Shaping a nanobody against a YozE family protein

The starting design was a 120-residue nanobody that lay across a largely helical face of its target, a YozE family protein from Lactobacillales. Every effect on binding described here, like every structure, came from computation rather than laboratory measurement.

Target sequence: MIILTFKKWLKTFESVDHPIGDLARDVLSDKDFPNKINSVEDITEYLSSKRASTAAISTAENAYLYYSLDENLVTYVNNELVWRNKN

Starting nanobody: EVQLVESGGGLVQAGGSLRLSCAASGFTFSNGYNYWYRQAPGKEREWVAAIYIDDNTSYADSVKGRFTISRDNSKNTVYLQMNSLKPEDTAVYYCNVLLILKGGRHLDYWGQGTQVTVSS

Modelled complex:
């Protein structure tokens, strides 16, 4: 069960002066950014197609990981990430 | 109360190495970003390196291949190993934690900084 979309979750970082905040501001100002995000690849493939820097892509990968942990899409078990089944 | 204390700064000749440490206290959970930043005189503060919950790392292009961020969770400490130092690396280095809470809430904590001076 997903309560926040990735874009809405990322908006909470809009005022943050760190790489995740830079990502948030770029995503929120980008009208072409995908509305549906079902995997980290949806984000990283889009950012690559826009020639985003490797630092921006890494930030987005890790932002999606934190988003997924927050939304219970993934958990840690014995230091390994375990993706939950879709409902 | 969360506190971050940096150490390991100092004066070093170009080509030399330093290891910075950032010890956290009052920190109950870490589920966020651990950053190193630096600020040279007359310049804006710039991001240097990050380490994530899964131990993946990322670096600014200016330090890639020379600097290594690492973390020892048993000591609640983050490190920055700086090799092949250049005069351009001269700056105050800051440790940062951006804690990620439920619903995208976050708390931002900074250390006081440690001076690194690289002589030519």
């Amino acid at each position: 069960m997903i309560i926040l979309t990735f874009k809405k979750w990322l908006k909470t970082f809009e005022s943050v002066d760190h790489p995740i905040g830079d990502l948030a501001r770029d995503v929120l100002s980008d009208k072409d950014f995908p509305n549906k995000i079902n995997s980290v690849e949806d984000i990283t493939e889009y950012l690559s197609s826009k020639r985003a820097s490797t630092a921006a892509i890494s930030t987005a990968e890790n932002a999606y990981l934190y988003y997924s942990l927050d939304e219970n899409l993934v958990t840690y078990v014995n230091n390994e990430l375990v993706w939950r089944n879709k409902n | 109360e969360v506190q971050l204390v940096e150490s390991g700064g100092g004066l070093v000749q170009a080509g030399g190495s330093l290891r910075l440490s950032c010890a956290a206290s009052g920190f109950t959970f870490s589920n966020g970003y651990n950053y190193w930043y630096r600020q040279a005189p007359g310049k804006e503060r710039e991001w240097v390196a990050a380490i994530y919950i899964d131990d993946n790392t990322s670096y600014a292009d200016s330090v890639k291949g020379r600097f290594t961020i690492s973390r020892d969770n048993s000591k609640n400490t983050v490190y920055l190993q700086m090799n092949s130092l250049k005069p351009e690396d001269t700056a105050v280095y800051y440790c940062n934690v951006l804690l990620i809470l439920k619903g995208g809430r976050h708390l931002d904590y900074w250390g006081q900084g440690t001076q690194v001076t690289v002589s030519s």

Residues are numbered sequentially along each chain, without an antibody numbering scheme. The nanobody's Tyr35, Tyr37, Asn96, Leu98, Asp108 and Trp110 surrounded His18 in a target loop. CDR1 and CDR2 rested on the helix bearing the target's Asn62, Leu65 and Tyr66, while CDR3 reached its Thr12, Phe13 and Asp70. Each candidate made one replacement in the incumbent, the best design up to that point.

With serine in place of Asn96 in CDR3, predicted binding was on par with the incumbent's. Asparagine had both hydrogen bonded to the target's His18 and rested against it. The smaller serine kept only the bond, so the extra bulk seemed to matter little. Asn96 stayed.

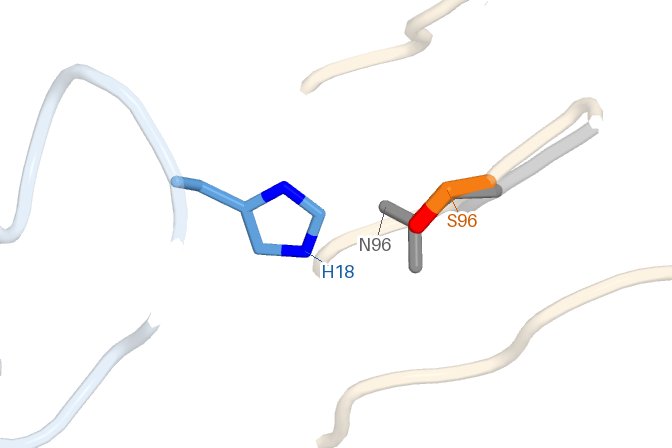
Serine in place of Asn96 beside the target's His18, with the old side chain gray, the new one orange and target residues blue. Throughout, dashed lines are the polar contacts of just the one model drawn; the discussion ignores those that don't recur across predictions.

For aspartate in place of Gly103 in CDR3, the prediction was impaired binding. The glycine backbone had hydrogen bonded to the target's Asp70, and the variant could not be placed reliably. One carboxylate near another may have been unfavorable, or the loop may have needed glycine's flexibility. The candidate was dropped.

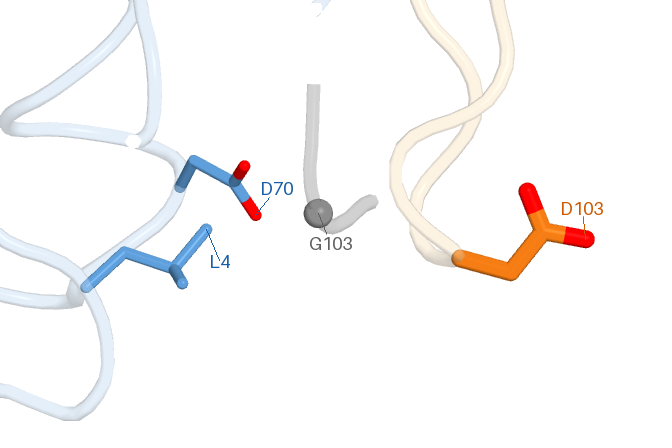
Aspartate in place of Gly103, overlaid on the earlier design's pose, with the target's Leu4 and Asp70.

Leucine in place of the neighboring Gly104 was flagged as a possible affinity loss and set aside. This glycine had made backbone hydrogen bonds to the target's Thr12 and Asp70. With leucine, no dependable pose emerged, although such a close backbone approach might leave little room for a side chain.

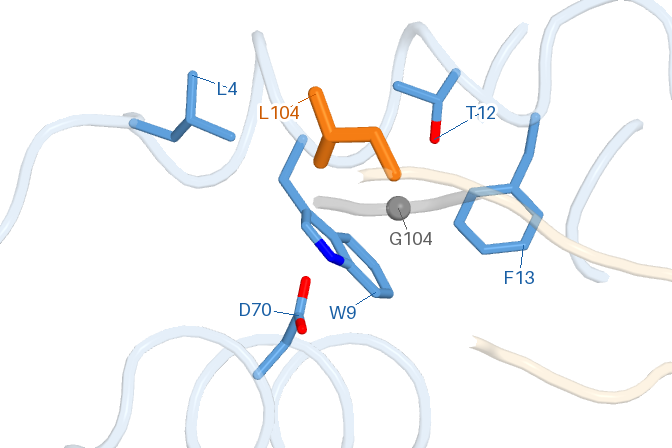
Leucine in place of Gly104, with the target's Trp9, Thr12, Phe13 and Asp70.

Phenylalanine in place of Tyr35 in CDR1 drew a neutral computed verdict. Either ring lay against the target's His18 and Pro19, which suggested that the ring did the work and the hydroxyl was dispensable. Tyrosine was retained.

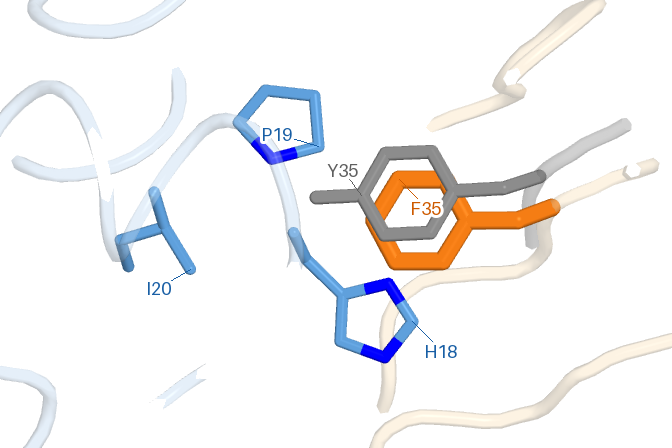
Phenylalanine in place of Tyr35, with the target's His18, Pro19 and Ile20.

With aspartate in place of Gly104, binding was expected to deteriorate. The glycine's backbone bonds to the target's Thr12 and Asp70 again gave way to an uncertain pose. Since greasy and acidic side chains had both fared poorly, charge alone seemed an unlikely explanation. Glycine remained.

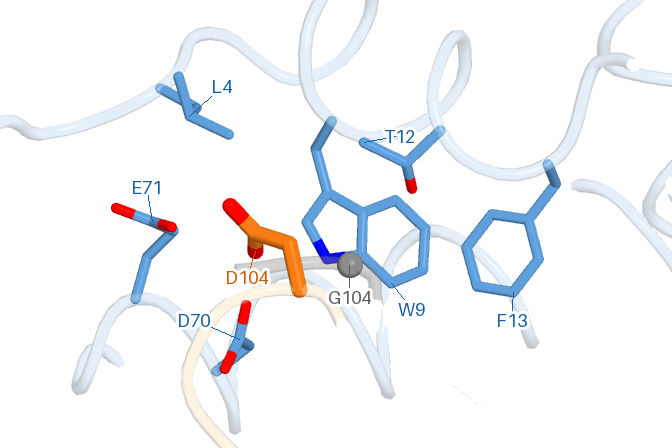
Aspartate in place of Gly104, with the target's Thr12, Phe13, Asp70 and Glu71.

The modeled complex suggested that phenylalanine in place of Tyr33 in CDR1 tightened binding. The ring kept its contacts with the target's Ile20, Asn62 and Tyr66 but gave up a hydrogen bond to the backbone of Ala63. Lost contacts do not explain a gain, though burying a hydroxyl in this partly hydrophobic spot may have cost more than its bond repaid. This candidate became the incumbent.

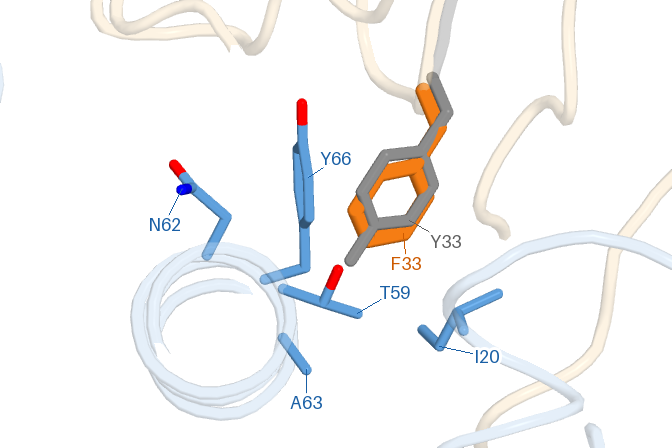
Phenylalanine in place of Tyr33, with the target's Ile20, Asn62, Ala63 and Tyr66.

With arginine in place of Ile100 in CDR3, predicted binding was better than the incumbent's. Isoleucine had touched the target's Phe13 and Tyr66. Arginine kept both contacts and added a salt bridge to Asp70, plausibly because its long stem suits aromatic neighbors while its charged tip reaches the acid. Elsewhere, the nanobody's Phe33 now met the target's Phe13 and its Asn56 bonded to Asn62, while Gly103 and Gly104 lost backbone bonds to Asp70 and Thr12, respectively. Arg100 was carried forward alongside Phe33.

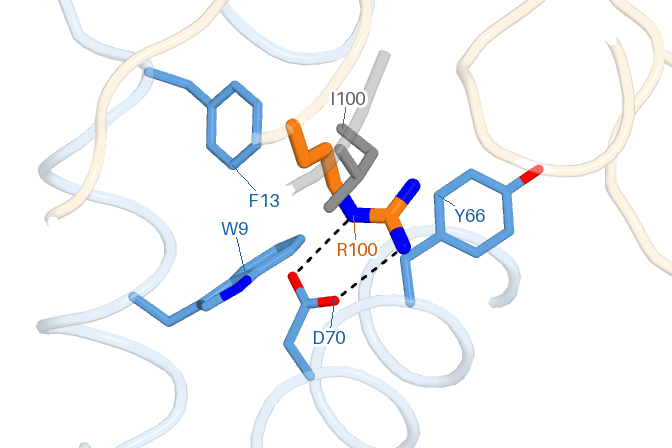
Arginine in place of Ile100, with the target's Trp9, Phe13, Tyr66 and Asp70.

For alanine in place of Gly104, the calculation pointed to weaker binding. Glycine now only grazed the target's Thr12. Alanine made fuller contact with it, but the nanobody's His106 lost its packing against that threonine, and Arg100 drew away from the target's Phe13. Even a methyl group seemed to disturb the loop, and it was not kept.

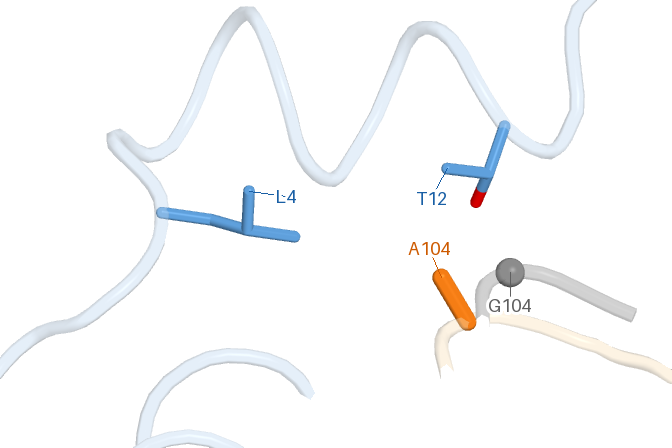
Alanine in place of Gly104, with the target's Leu4 and Thr12.

Tyrosine in place of His106 in CDR3 was flagged as a possible large loss of affinity. Histidine had nestled against the target's Thr12 and Phe13, whereas tyrosine touched Val16 instead. The nanobody's Arg100 also lost contact with the target's Tyr66. The bigger ring apparently did not fit the histidine's niche, and the incumbent stood.

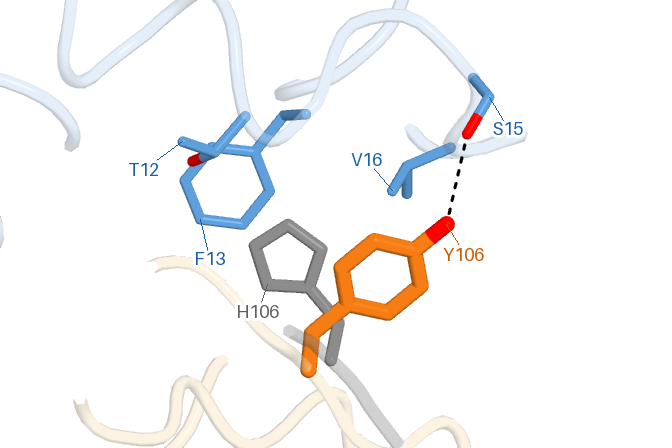
Tyrosine in place of His106, with the target's Thr12, Phe13, Ser15 and Val16.

Arginine in place of Ile53 in CDR2 was computed to be a large loss and was discarded. Isoleucine had sat among the target's Leu65, Tyr66, Leu69 and Tyr76. Arginine preserved the backbone hydrogen bond to Tyr66 and still touched Tyr66 and Leu69, but let go of Leu65 and Tyr76. This hydrophobic patch probably suited a compact, branched side chain better than a long, charged one.

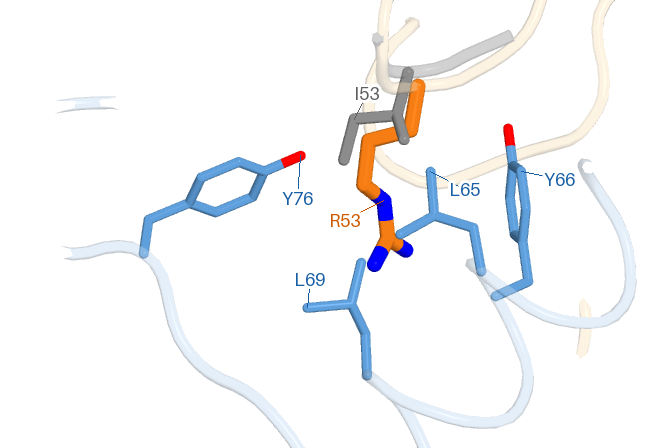
Arginine in place of Ile53, with the target's Leu65, Tyr66, Leu69 and Tyr76.

With arginine in place of His106, binding was predicted to deteriorate sharply. Histidine's contacts with the target's Thr12 and Phe13 had no clear counterpart, because the pose was too uncertain to read. Together with the tyrosine result, this hinted that the site favored a small ring over larger side chains. His106 stayed.

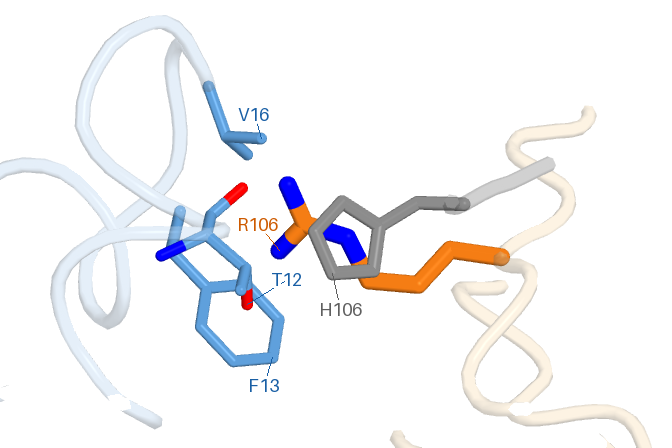
Arginine in place of His106, overlaid on the earlier design's pose, with the target's Thr12, Phe13 and Val16.

The modeled complex suggested that isoleucine in place of Gly104 loosened binding greatly. It pressed against the target's Thr12, which glycine had only brushed, and the nanobody's Asn56 lost its bond to the target's Asn62. Those shifts hardly explained so large a drop. Every side chain tried here had been disfavored, perhaps because the loop needed a backbone shape or a close fit that only glycine allows. Glycine was kept.

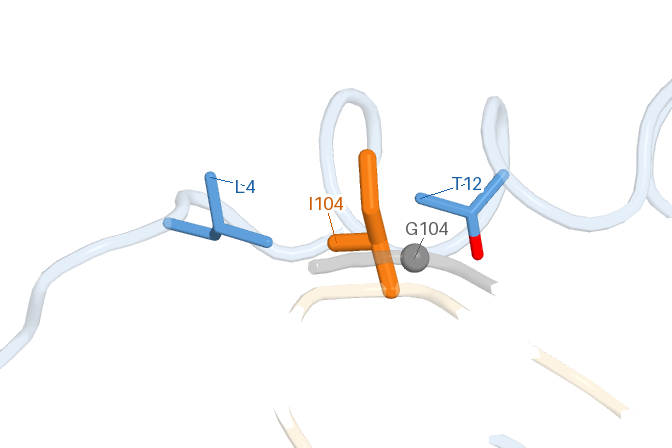
Isoleucine in place of Gly104, with the target's Leu4 and Thr12.

With glutamine in place of the nanobody's Ser58 in CDR2, predicted binding surpassed the incumbent's. Serine had scarcely reached the target's Ala55 and Ser58. The longer glutamine hydrogen bonded to the backbone of Ala55 and to the target's Ser58 and Thr59, so its amide seemed well matched to this polar stretch of helix. The nanobody's Asn73 also gained bonds to the target's Tyr76 and Asn79, although its Gly32 lost a backbone bond to Tyr66 and its Ile53 slipped off Leu69. Gln58 joined Phe33 and Arg100 in the new incumbent.

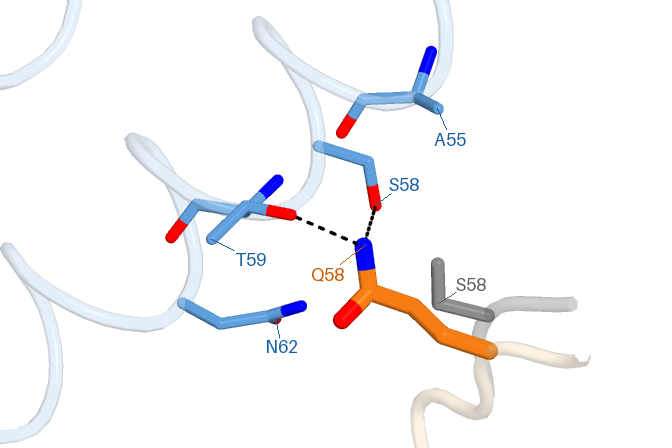
Glutamine in place of the nanobody's Ser58, with the target's Ala55, Ser58, Thr59 and Asn62.

For lysine in place of Tyr35, the prediction was severely impaired binding. Lysine still touched the target's His18 but abandoned Pro19, and the nanobody's Tyr37 lost both its bond and its packing with His18. Since phenylalanine had been tolerated, the likely requirement was a flat ring, which a flexible, charged chain could not supply. The candidate was dropped.

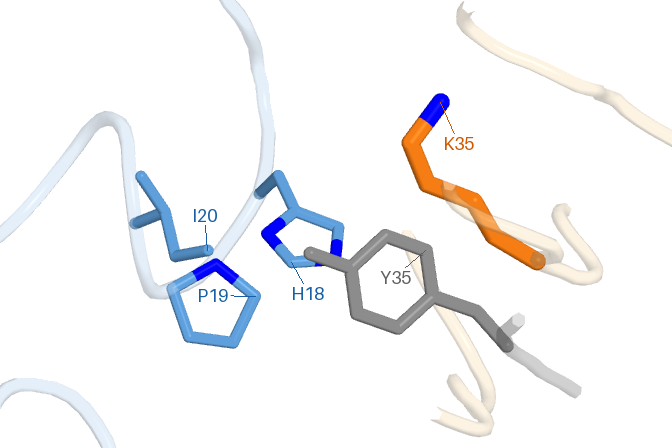
Lysine in place of Tyr35, with the target's His18, Pro19 and Ile20.

Tyrosine in place of Asp54 in CDR2 was flagged as a possible affinity loss. Aspartate had rested against the target's Leu65, whereas tyrosine reached Leu81, touching it and bonding to its backbone. Meanwhile, the nanobody's Ser30 and Ile53 lost contact with the target's Tyr76, and Gln58 lost its bond to the target's Ser58. The new foothold may have pulled CDR2 away from better ones. Asp54 remained.

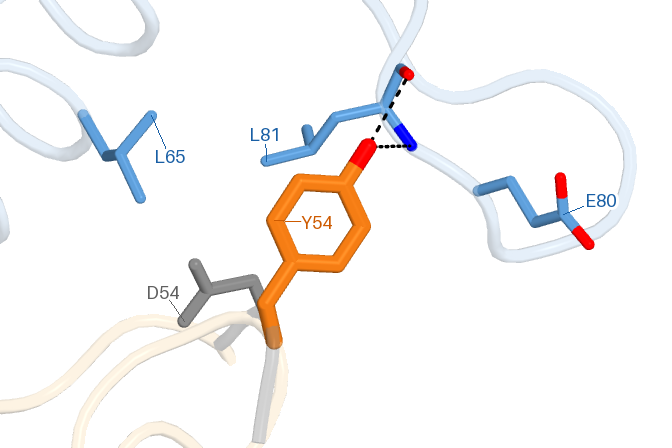
Tyrosine in place of Asp54, with the target's Leu65, Glu80 and Leu81.

Tyrosine in place of Phe33, restoring the original residue, was computed to be a large loss. Phenylalanine had been lodged among the target's Phe13, Ile20 and Tyr66, and the variant yielded no trustworthy pose. Tyrosine had sat in the starting interface, so the intervening replacements may have left less room for its hydroxyl. Phe33 was retained.

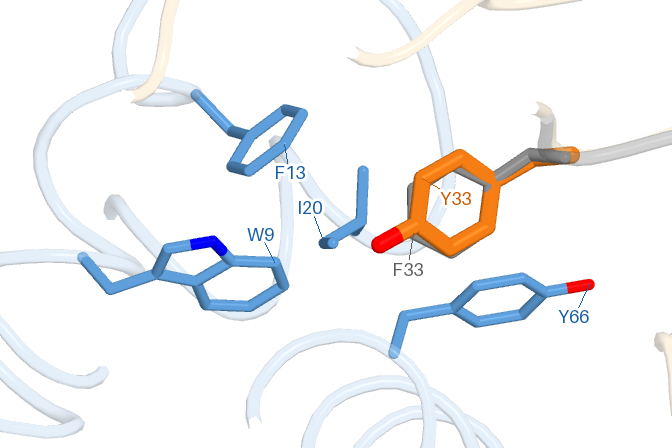
Tyrosine in place of Phe33, with the target's Trp9, Phe13, Ile20 and Tyr66.

The best design overall carried Phe33, Gln58 and Arg100. Its predicted binding was far better than that of the starting nanobody, with moderate confidence in the modeled interface.

Final nanobody: EVQLVESGGGLVQAGGSLRLSCAASGFTFSNGFNYWYRQAPGKEREWVAAIYIDDNTQYADSVKGRFTISRDNSKNTVYLQMNSLKPEDTAVYYCNVLLRLKGGRHLDYWGQGTQVTVSS

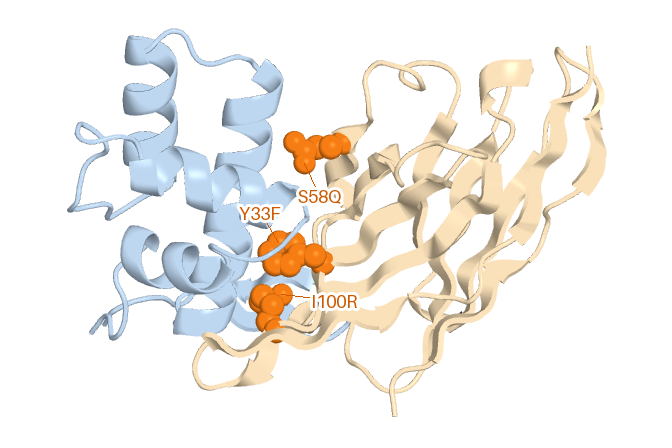
The whole final complex, with the target pale blue, the nanobody pale orange and the side chains that differ from the start as orange spheres.

For this target, the predictions favored a hydrophobic center with polar partners at its edges. The center called for phenylalanine at nanobody position 33, against the target's Phe13, Ile20 and Tyr66, and isoleucine at 53, against Leu65, Tyr66 and Tyr76. At the edges, arginine at 100 paired with the target's Asp70 while covering aromatic surface, and glutamine at 58 reached its Ala55, Ser58 and Thr59. The target's His18 and Pro19 were best met by an aromatic ring at 35, and its Thr12 and Phe13 by histidine at 106. The nanobody's Tyr37, Leu98, Asp108 and Trp110 also surrounded His18, but were never varied.

The same predictions argued against a hydroxyl on the ring at 33, long positive side chains at 35 or 53, tyrosine at 54 and larger residues at 106. They also favored leaving the CDR3 glycines alone, since aspartate at 103 and every side chain tried at 104 were expected to weaken binding.